# Side-chain replacements in a nanobody against Gll3226

The target is the Gll3226 protein from Actinomycetes.

Target sequence: MSERNKAAARTVFSVWNTGDLGRLDEIIAPDAVHHDPYDPHGGEGLAGLKKAIESSRRLYPDLDIRVEDQIAEGDRVATRWVAAMTRDGTLRSVAGITIDRFEAGKIVEAWRSMDMLGLVRAEGADRRRTDA

Starting nanobody, numbered sequentially along the chain: QVQLVESGGGLVQPGGSLRLSCAASGFTVGSSYMTWVRQAPGKGPEWIATIRKDRPPVYADSTKGRFTISRDNAKNTLYLQMTSLKPEDTALYYCARFAFDRHRGSVKEYRGPGTQVTVSS

Here is the predicted structure of the unmutated complex.
Amino acid sequence: MSERNKAAARTVFSVWNTGDLGRLDEIIAPDAVHHDPYDPHGGEGLAGLKKAIESSRRLYPDLDIRVEDQIAEGDRVATRWVAAMTRDGTLRSVAGITIDRFEAGKIVEAWRSMDMLGLVRAEGADRRRTDA
Amino acid sequence: QVQLVESGGGLVQPGGSLRLSCAASGFTVGSSYMTWVRQAPGKGPEWIATIRKDRPPVYADSTKGRFTISRDNAKNTLYLQMTSLKPEDTALYYCARFAFDRHRGSVKEYRGPGTQVTVSS
Repeated sequence: MSERNKAAARTVFSVWNTGDLGRLDEIIAPDAVHHDPYDPHGGEGLAGLKKAIESSRRLYPDLDIRVEDQIAEGDRVATRWVAAMTRDGTLRSVAGITIDRFEAGKIVEAWRSMDMLGLVRAEGADRRRTDA
Repeated sequence: QVQLVESGGGLVQPGGSLRLSCAASGFTVGSSYMTWVRQAPGKGPEWIATIRKDRPPVYADSTKGRFTISRDNAKNTLYLQMTSLKPEDTALYYCARFAFDRHRGSVKEYRGPGTQVTVSS
């Protein structure tokens, strides 16, 4: 159960990396709720998640998300991840955690929390320029 | 120690072709997140293309269909094949590696010094 749910959560990140949106149909409930403070489509279920993935991949065609760690308890999986992408010719990285809640083998609710500091400052430049 | 050294730049006429090379040491190109970026005089850097393990390459719209990223794992070398070159392609071209640091949960960039491409009649 928990290893199956961990694998399903990892597959979602694989879809962010590949754009193979059809794989989500078996993993995410159609009316699933995604709590993401940076995505206005989080209340639009599976269709909203597909829009978010498509938009992100258009904006950052080289987006790559790596799963760093996972823990599971009951019907929930927490995934710690890091994303890399090029923005304006420069490496950006974002670290985050997603908690997925499962029912009957499908994600029905998710919470994403992200450290946006990597997107607002260039790697290395923060040490020299942005103290406030 | 990670090193990246670009070569193959030069002066070329509009419509011409060049192949850039990025020789790598201290890591394996075939399993890495590798990127080409260019920077024209007086402009910010511009992402060109990325190749990653086990996925198709991706390209910026400005160069899609004209530029091809590839690698030779036996030589540990990244390539950028450029065709149908235009004066606006004049820039310093450099390769970069993005290395994920599992302990820090971060990504580090390694980049070469670049090779100059000048497209001029």

Every structure and binding effect described here is computed, and none has been measured.

## Tyr33Asn and Val107Met

Q: Does the Tyr33Asn and Val107Met variant improve on the starting design, our first template?

A: No, it is a predicted regression. In the template, Tyr33 in CDR1 hydrogen-bonds to target Asp62 and rests against Asp64, while Val107 in CDR3 meets target Ala84, Leu91 and Ser93. The variant has no reliable pose, so its contacts are unknown and either replacement could be responsible.

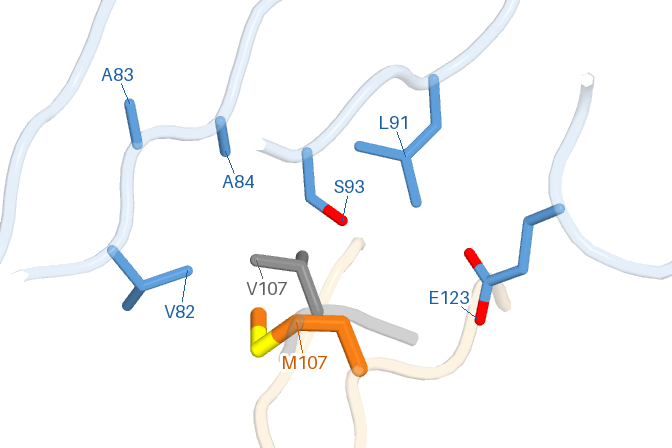
Val107Met, overlaid on the template's pose, near target Ala84, Leu91 and Ser93, with the old side chain gray, the new one orange and target residues blue. These views use one predicted model apiece and draw its polar contacts as dashes; only those that persist from model to model count as bonds in the text.

## Tyr33Val

Q: Is Tyr33Val alone beneficial, detrimental or neutral?

A: Detrimental, by prediction. The variant cannot be placed with confidence. Valine is short and lacks the hydroxyl of tyrosine, so a likely cost is the hydrogen bonding to the side chain and backbone of target Asp62.

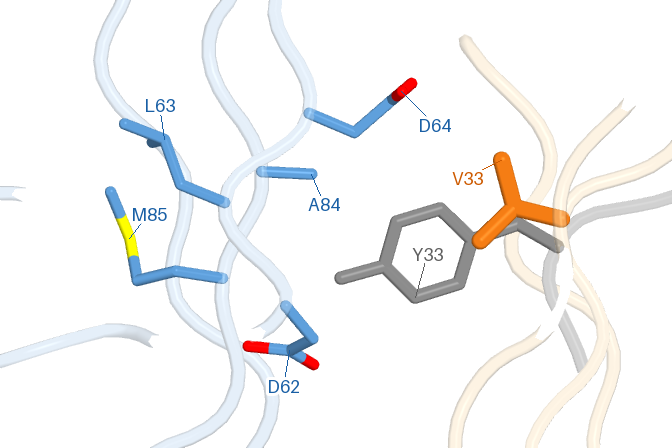
Tyr33Val beside target Asp62, Asp64 and Ala84.

## Arg52Lys and Glu109Tyr

Q: Do Arg52Lys and Glu109Tyr make this a better binder?

A: No, they are expected to make a worse one. Arg52 in CDR2 lies against target Asp62 and Asp64 and hydrogen-bonds to the Leu63 backbone between them. Glu109 in CDR3 touches target Leu91. Lysine keeps the charge but gives up arginine's flat guanidinium group, and tyrosine adds bulk. Without a dependable pose, the cause stays open.

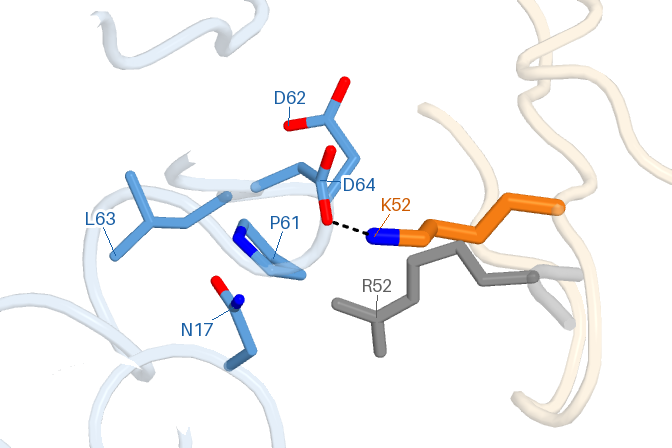
Arg52Lys beside target Asp62, Leu63 and Asp64.

## Tyr33Arg and Val58Ala

Q: Do Tyr33Arg and Val58Ala strengthen or weaken the complex?

A: They do neither in the prediction, and the template stays. Arg33 keeps a hydrogen bond to the backbone of target Asp62, forms a salt bridge with its side chain and reaches the Ala84 backbone. In CDR2, Ala58 touches target Pro61 and Asp62, as valine does. The pose shifts: binder Arg52 gains a bond to the Asp62 backbone, and binder Val107 leaves Ala84. A long hydrogen-bond donor can apparently stand in for Tyr33, although the two replacements may offset each other.

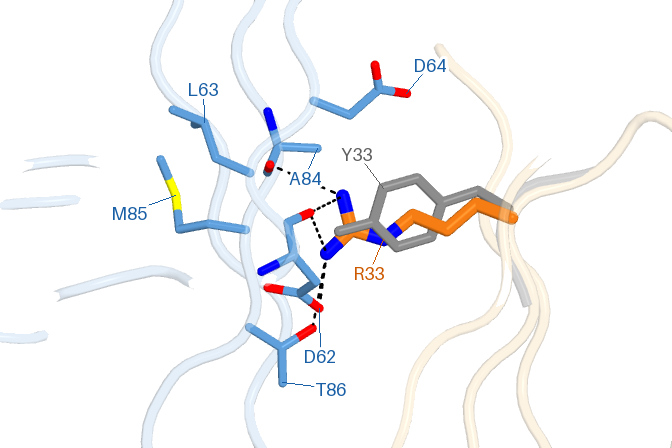
Tyr33Arg beside target Asp62, Ala84 and Thr86.

## Val107Ile and Glu109Lys

Q: Is there any binding benefit from Val107Ile and Glu109Lys?

A: None. The pair is a predicted liability. Both original CDR3 residues lean on target Leu91. Isoleucine enlarges one and lysine reverses the charge of the other, but no trustworthy pose emerges to show which matters.

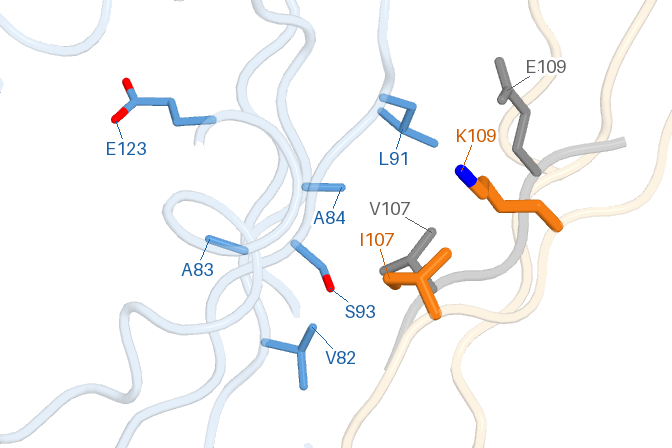
Val107Ile and Glu109Lys near target Ala84, Leu91 and Ser93.

## Arg102Lys and Gly105Ser

Q: How is binding affected by Arg102Lys and Gly105Ser?

A: Positively, and by a large predicted margin. This variant becomes the template. In CDR3, Gly105 only grazes target Arg80, Val82 and Ala95, whereas Ser105 hydrogen-bonds to target Glu68 and Arg80. Lys102 still rests on Glu68 but lacks arginine's bond to its backbone. A small hydroxyl that both donates and accepts hydrogen bonds suits oppositely charged neighbours, which may explain the gain, though neither replacement is tested alone.

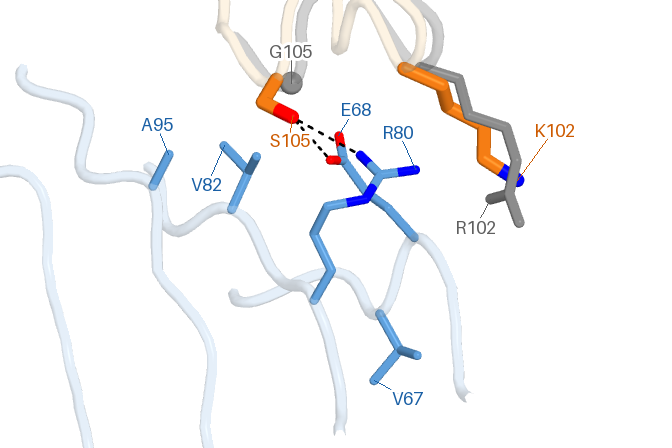
Gly105Ser and Arg102Lys beside target Glu68, Arg80 and Val82.

## Asp101Ala and Glu109Tyr

Q: Does the Asp101Ala and Glu109Tyr variant represent an improvement in binding?

A: No, a large computed regression. In the template's CDR3, Asp101 only brushes target Glu68, and Glu109 lies on target Leu91. The variant has no convincing pose. Glu109Tyr has now appeared in two poorer variants, which makes it a suspect, but Asp101 could also help shape the loop.

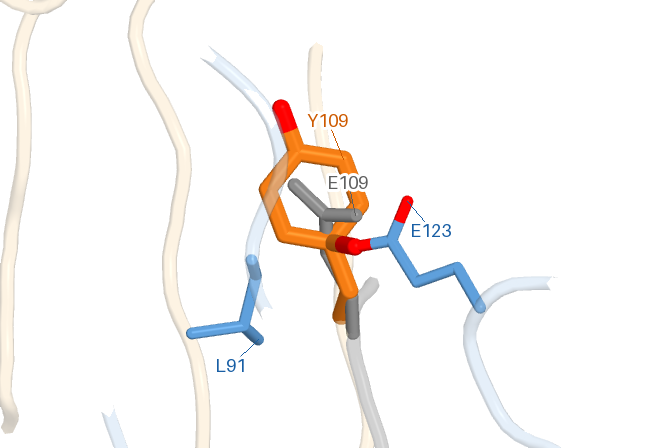
Glu109Tyr near target Leu91 and Glu123.

## Tyr33Phe and Arg52Lys

Q: Which label fits Tyr33Phe with Arg52Lys: beneficial, detrimental or neutral?

A: Detrimental, as modelled. Phe33 preserves the packing against target Asp62 and Asp64 but loses the hydrogen bonds to Asp62. Lys52 keeps the bond to the target Leu63 backbone and forms a salt bridge with Asp64, yet lets go of Asp62.

Elsewhere, binder Thr50 gains a bond to Asp62, binder Arg55 loses its packing on target Asn17 and its Asp64 salt bridge, and binder Ser105 loses its bond to target Glu68. Even conservative replacements seem able to unsettle this polar network.

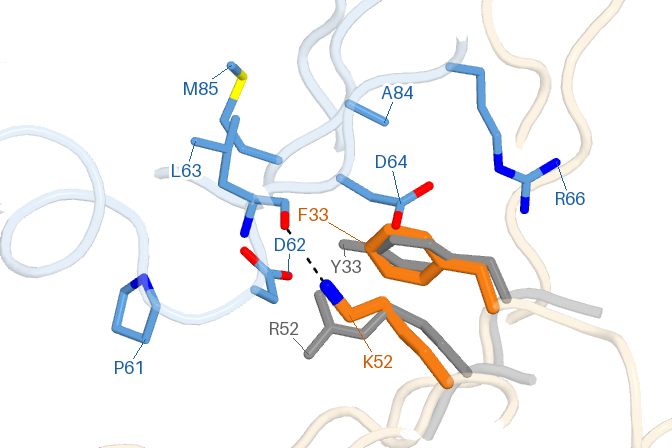
Arg52Lys and Tyr33Phe beside target Asp62, Leu63 and Asp64.

## Thr50His and Phe98Trp

Q: Do Thr50His and Phe98Trp give us a better binder?

A: No, a far worse one is predicted. Thr50 in CDR2 sits against target Asp62, and Phe98 in CDR3 against target Leu91. Both replacements are larger, so crowding is plausible, but the variant's placement is too uncertain to confirm it.

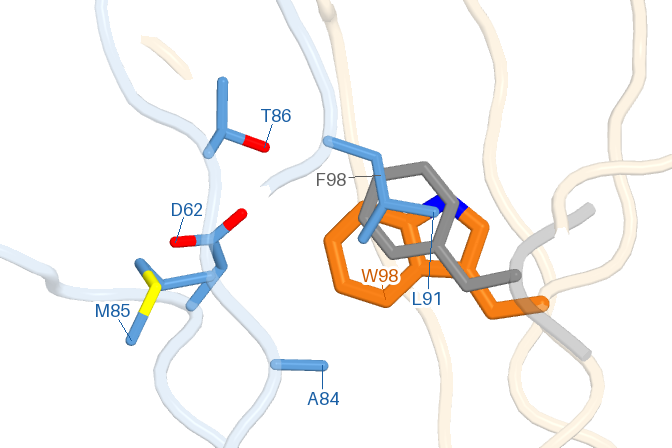
Phe98Trp near target Ala84, Thr86 and Leu91.

## Arg55Glu and Ser105Val

Q: Do Arg55Glu and Ser105Val strengthen or weaken the complex?

A: They greatly weaken the modelled complex, leaving no reliable pose. Arg55 in CDR2 contacts target Asn17 and forms a salt bridge with Asp64, which glutamate might repel. Valine lacks the hydroxyl that Ser105 offers target Glu68 and Arg80. Either change could account for the loss.

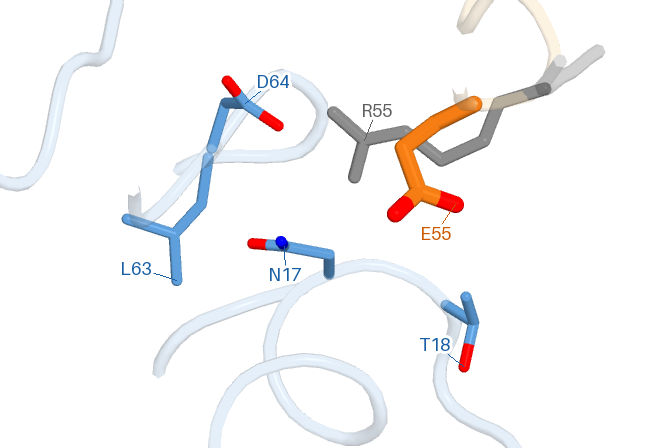
Arg55Glu near target Asn17, Thr18 and Asp64.

## Val58Tyr and Phe100Met

Q: Does any binding benefit come from Val58Tyr and Phe100Met?

A: None. Together they are a severe predicted liability. Binder Val58 meets target Pro61 and Asp62, while Phe100 in CDR3 spreads across target Asp64, Arg66, Val82 and Ala84. Tyrosine may be too large, or flexible methionine a poor substitute for a flat ring. There is no credible pose to decide between them.

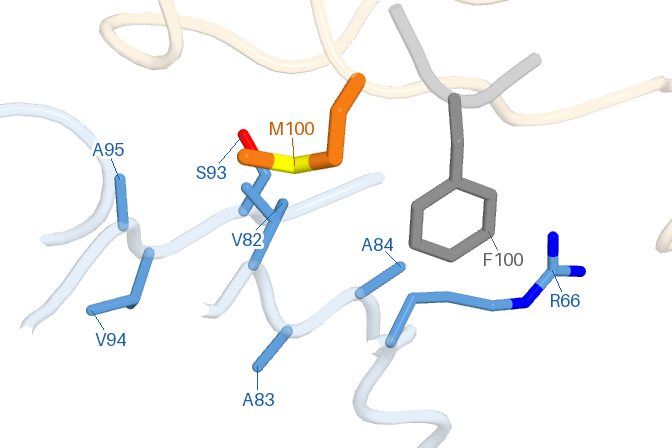
Phe100Met, overlaid on the template's pose, near target Arg66, Val82 and Ala84.

## Arg52Asn and Val58Thr

Q: How does binding respond to Arg52Asn and Val58Thr?

A: Very negatively, according to the prediction. Asparagine lacks the reach and charge that Arg52 brings to target Asp62, Leu63 and Asp64. Threonine keeps the shape of Val58 but brings a hydroxyl toward target Pro61. With the pose unresolved, these remain possible reasons.

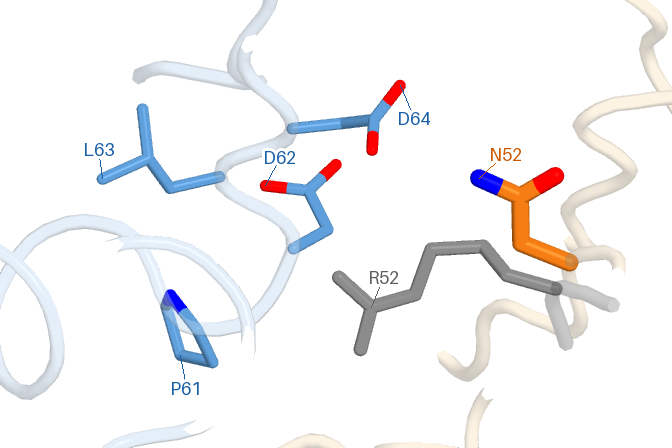
Arg52Asn beside target Asp62, Leu63 and Asp64.

## Arg55Leu

Q: Is the Arg55Leu variant an improvement in binding?

A: Yes, a predicted improvement, and it becomes the template. Leucine still lies against target Asn17, in a helix, while giving up the hydrogen bond to its backbone and the salt bridge to Asp64. The contacts alone do not explain the gain. Perhaps leucine provides the packing without the cost of desolvating and immobilising a long, charged side chain.

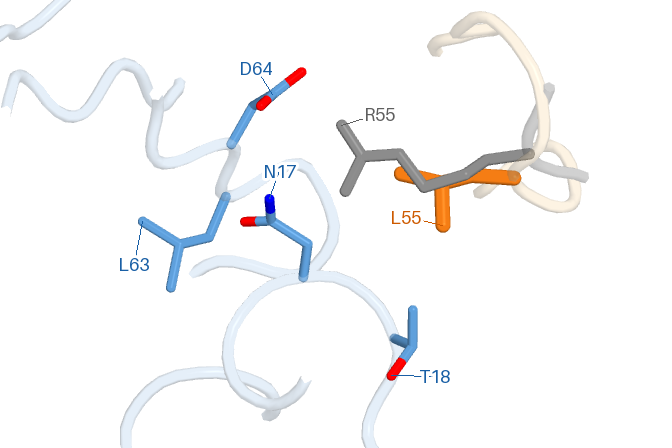
Arg55Leu near target Asn17, Thr18 and Asp64.

## Phe98Ala and Ser106Thr

Q: Are Phe98Ala and Ser106Thr together beneficial, detrimental or neutral?

A: Beneficial in the prediction, and both join the template. Ala98 still touches target Leu91 despite losing the ring. Also in CDR3, Ser106 skims target Glu68 and Val82, and Thr106 just as lightly meets Val82 and Ser93. Binder Tyr33 gains contact with target Ala84, and binder Thr50 a hydrogen bond to target Asp62. Less bulk at 98 may let these neighbours settle closer, but the credit belongs to the pair.

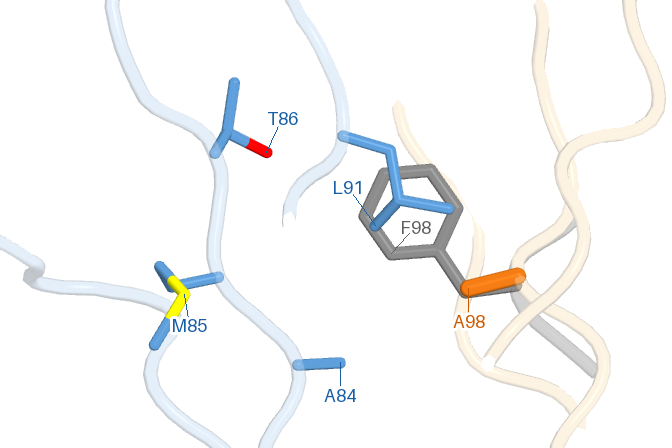
Phe98Ala near target Ala84, Thr86 and Leu91.

## Leu55Gln and Phe100Ile

Q: Do Leu55Gln and Phe100Ile make the nanobody a better binder?

A: No, a much worse one, as computed. In this template Leu55 touches target Asn17 and Thr18, but Gln55 keeps only Asn17. Ile100 meets target Arg66 and Glu68, abandoning the ring's contacts with Asp64, Val82 and Ala84.

Binder Tyr33 trades its bond to the target Asp62 backbone for bonds to Thr86, and binder Lys102 loses its contacts with target Glu68 and Arg80. The ring may hold the wider interface in register, although glutamine could share the blame.

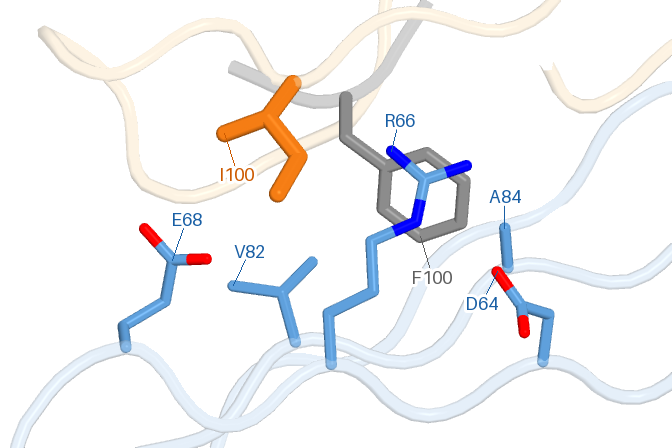
Phe100Ile among target Asp64, Arg66, Glu68, Val82 and Ala84.

## Arg52Tyr

Q: Does Arg52Tyr strengthen or weaken the complex?

A: It is predicted to weaken it sharply, and no dependable pose results. A rigid, neutral ring is probably ill suited to arginine's place against target Asp62 and Asp64, with its bond to the Leu63 backbone. This time the loss can be assigned to position 52 alone.

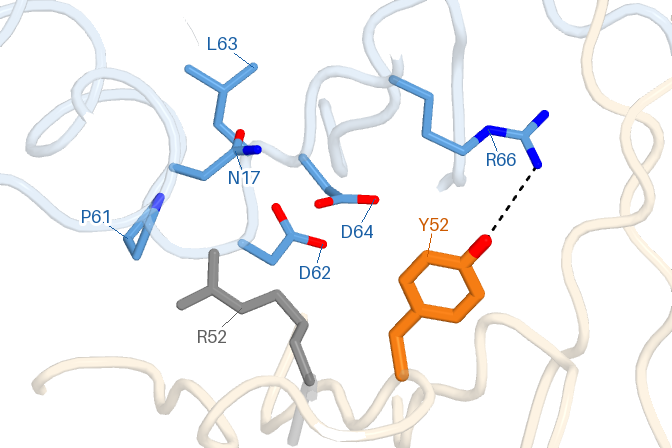
Arg52Tyr beside target Asp62, Leu63 and Asp64.

## What the predictions favor

The best design carries Arg55Leu, Phe98Ala, Arg102Lys, Gly105Ser and Ser106Thr. Its predicted binding is far better than that of the starting nanobody, and its interface is modelled with confidence.

Final sequence: QVQLVESGGGLVQPGGSLRLSCAASGFTVGSSYMTWVRQAPGKGPEWIATIRKDLPPVYADSTKGRFTISRDNAKNTLYLQMTSLKPEDTALYYCARAAFDKHRSTVKEYRGPGTQVTVSS

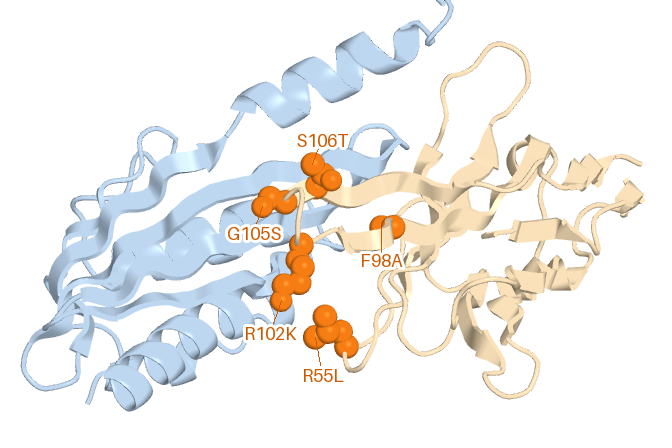
The final complex, with the target pale blue, the binder pale orange and the replaced side chains as orange spheres.

Around target Asp62, Leu63 and Asp64, the predictions favor long hydrogen-bond donors: binder Arg52 and Tyr33, supported by Trp47 and Thr50. Arginine may also serve at 33. Across the target's strands, the favored binder keeps the aromatic Phe100 over Val82 and Ala84, with Val107 and Glu109 against Leu91. It offers target Glu68 and Arg80 the small, polar Ser105 together with Lys102. Leucine is preferred at binder position 55, beside target Asn17 and Thr18, as is a small residue at 98 when paired with Thr106.

The clearest things to avoid are valine at 33 and tyrosine at 52. Paired replacements also caution against other substitutes for Arg52, asparagine or phenylalanine at 33, removing the ring at 100, and adding bulk at 50, 58, 98, 107 or 109.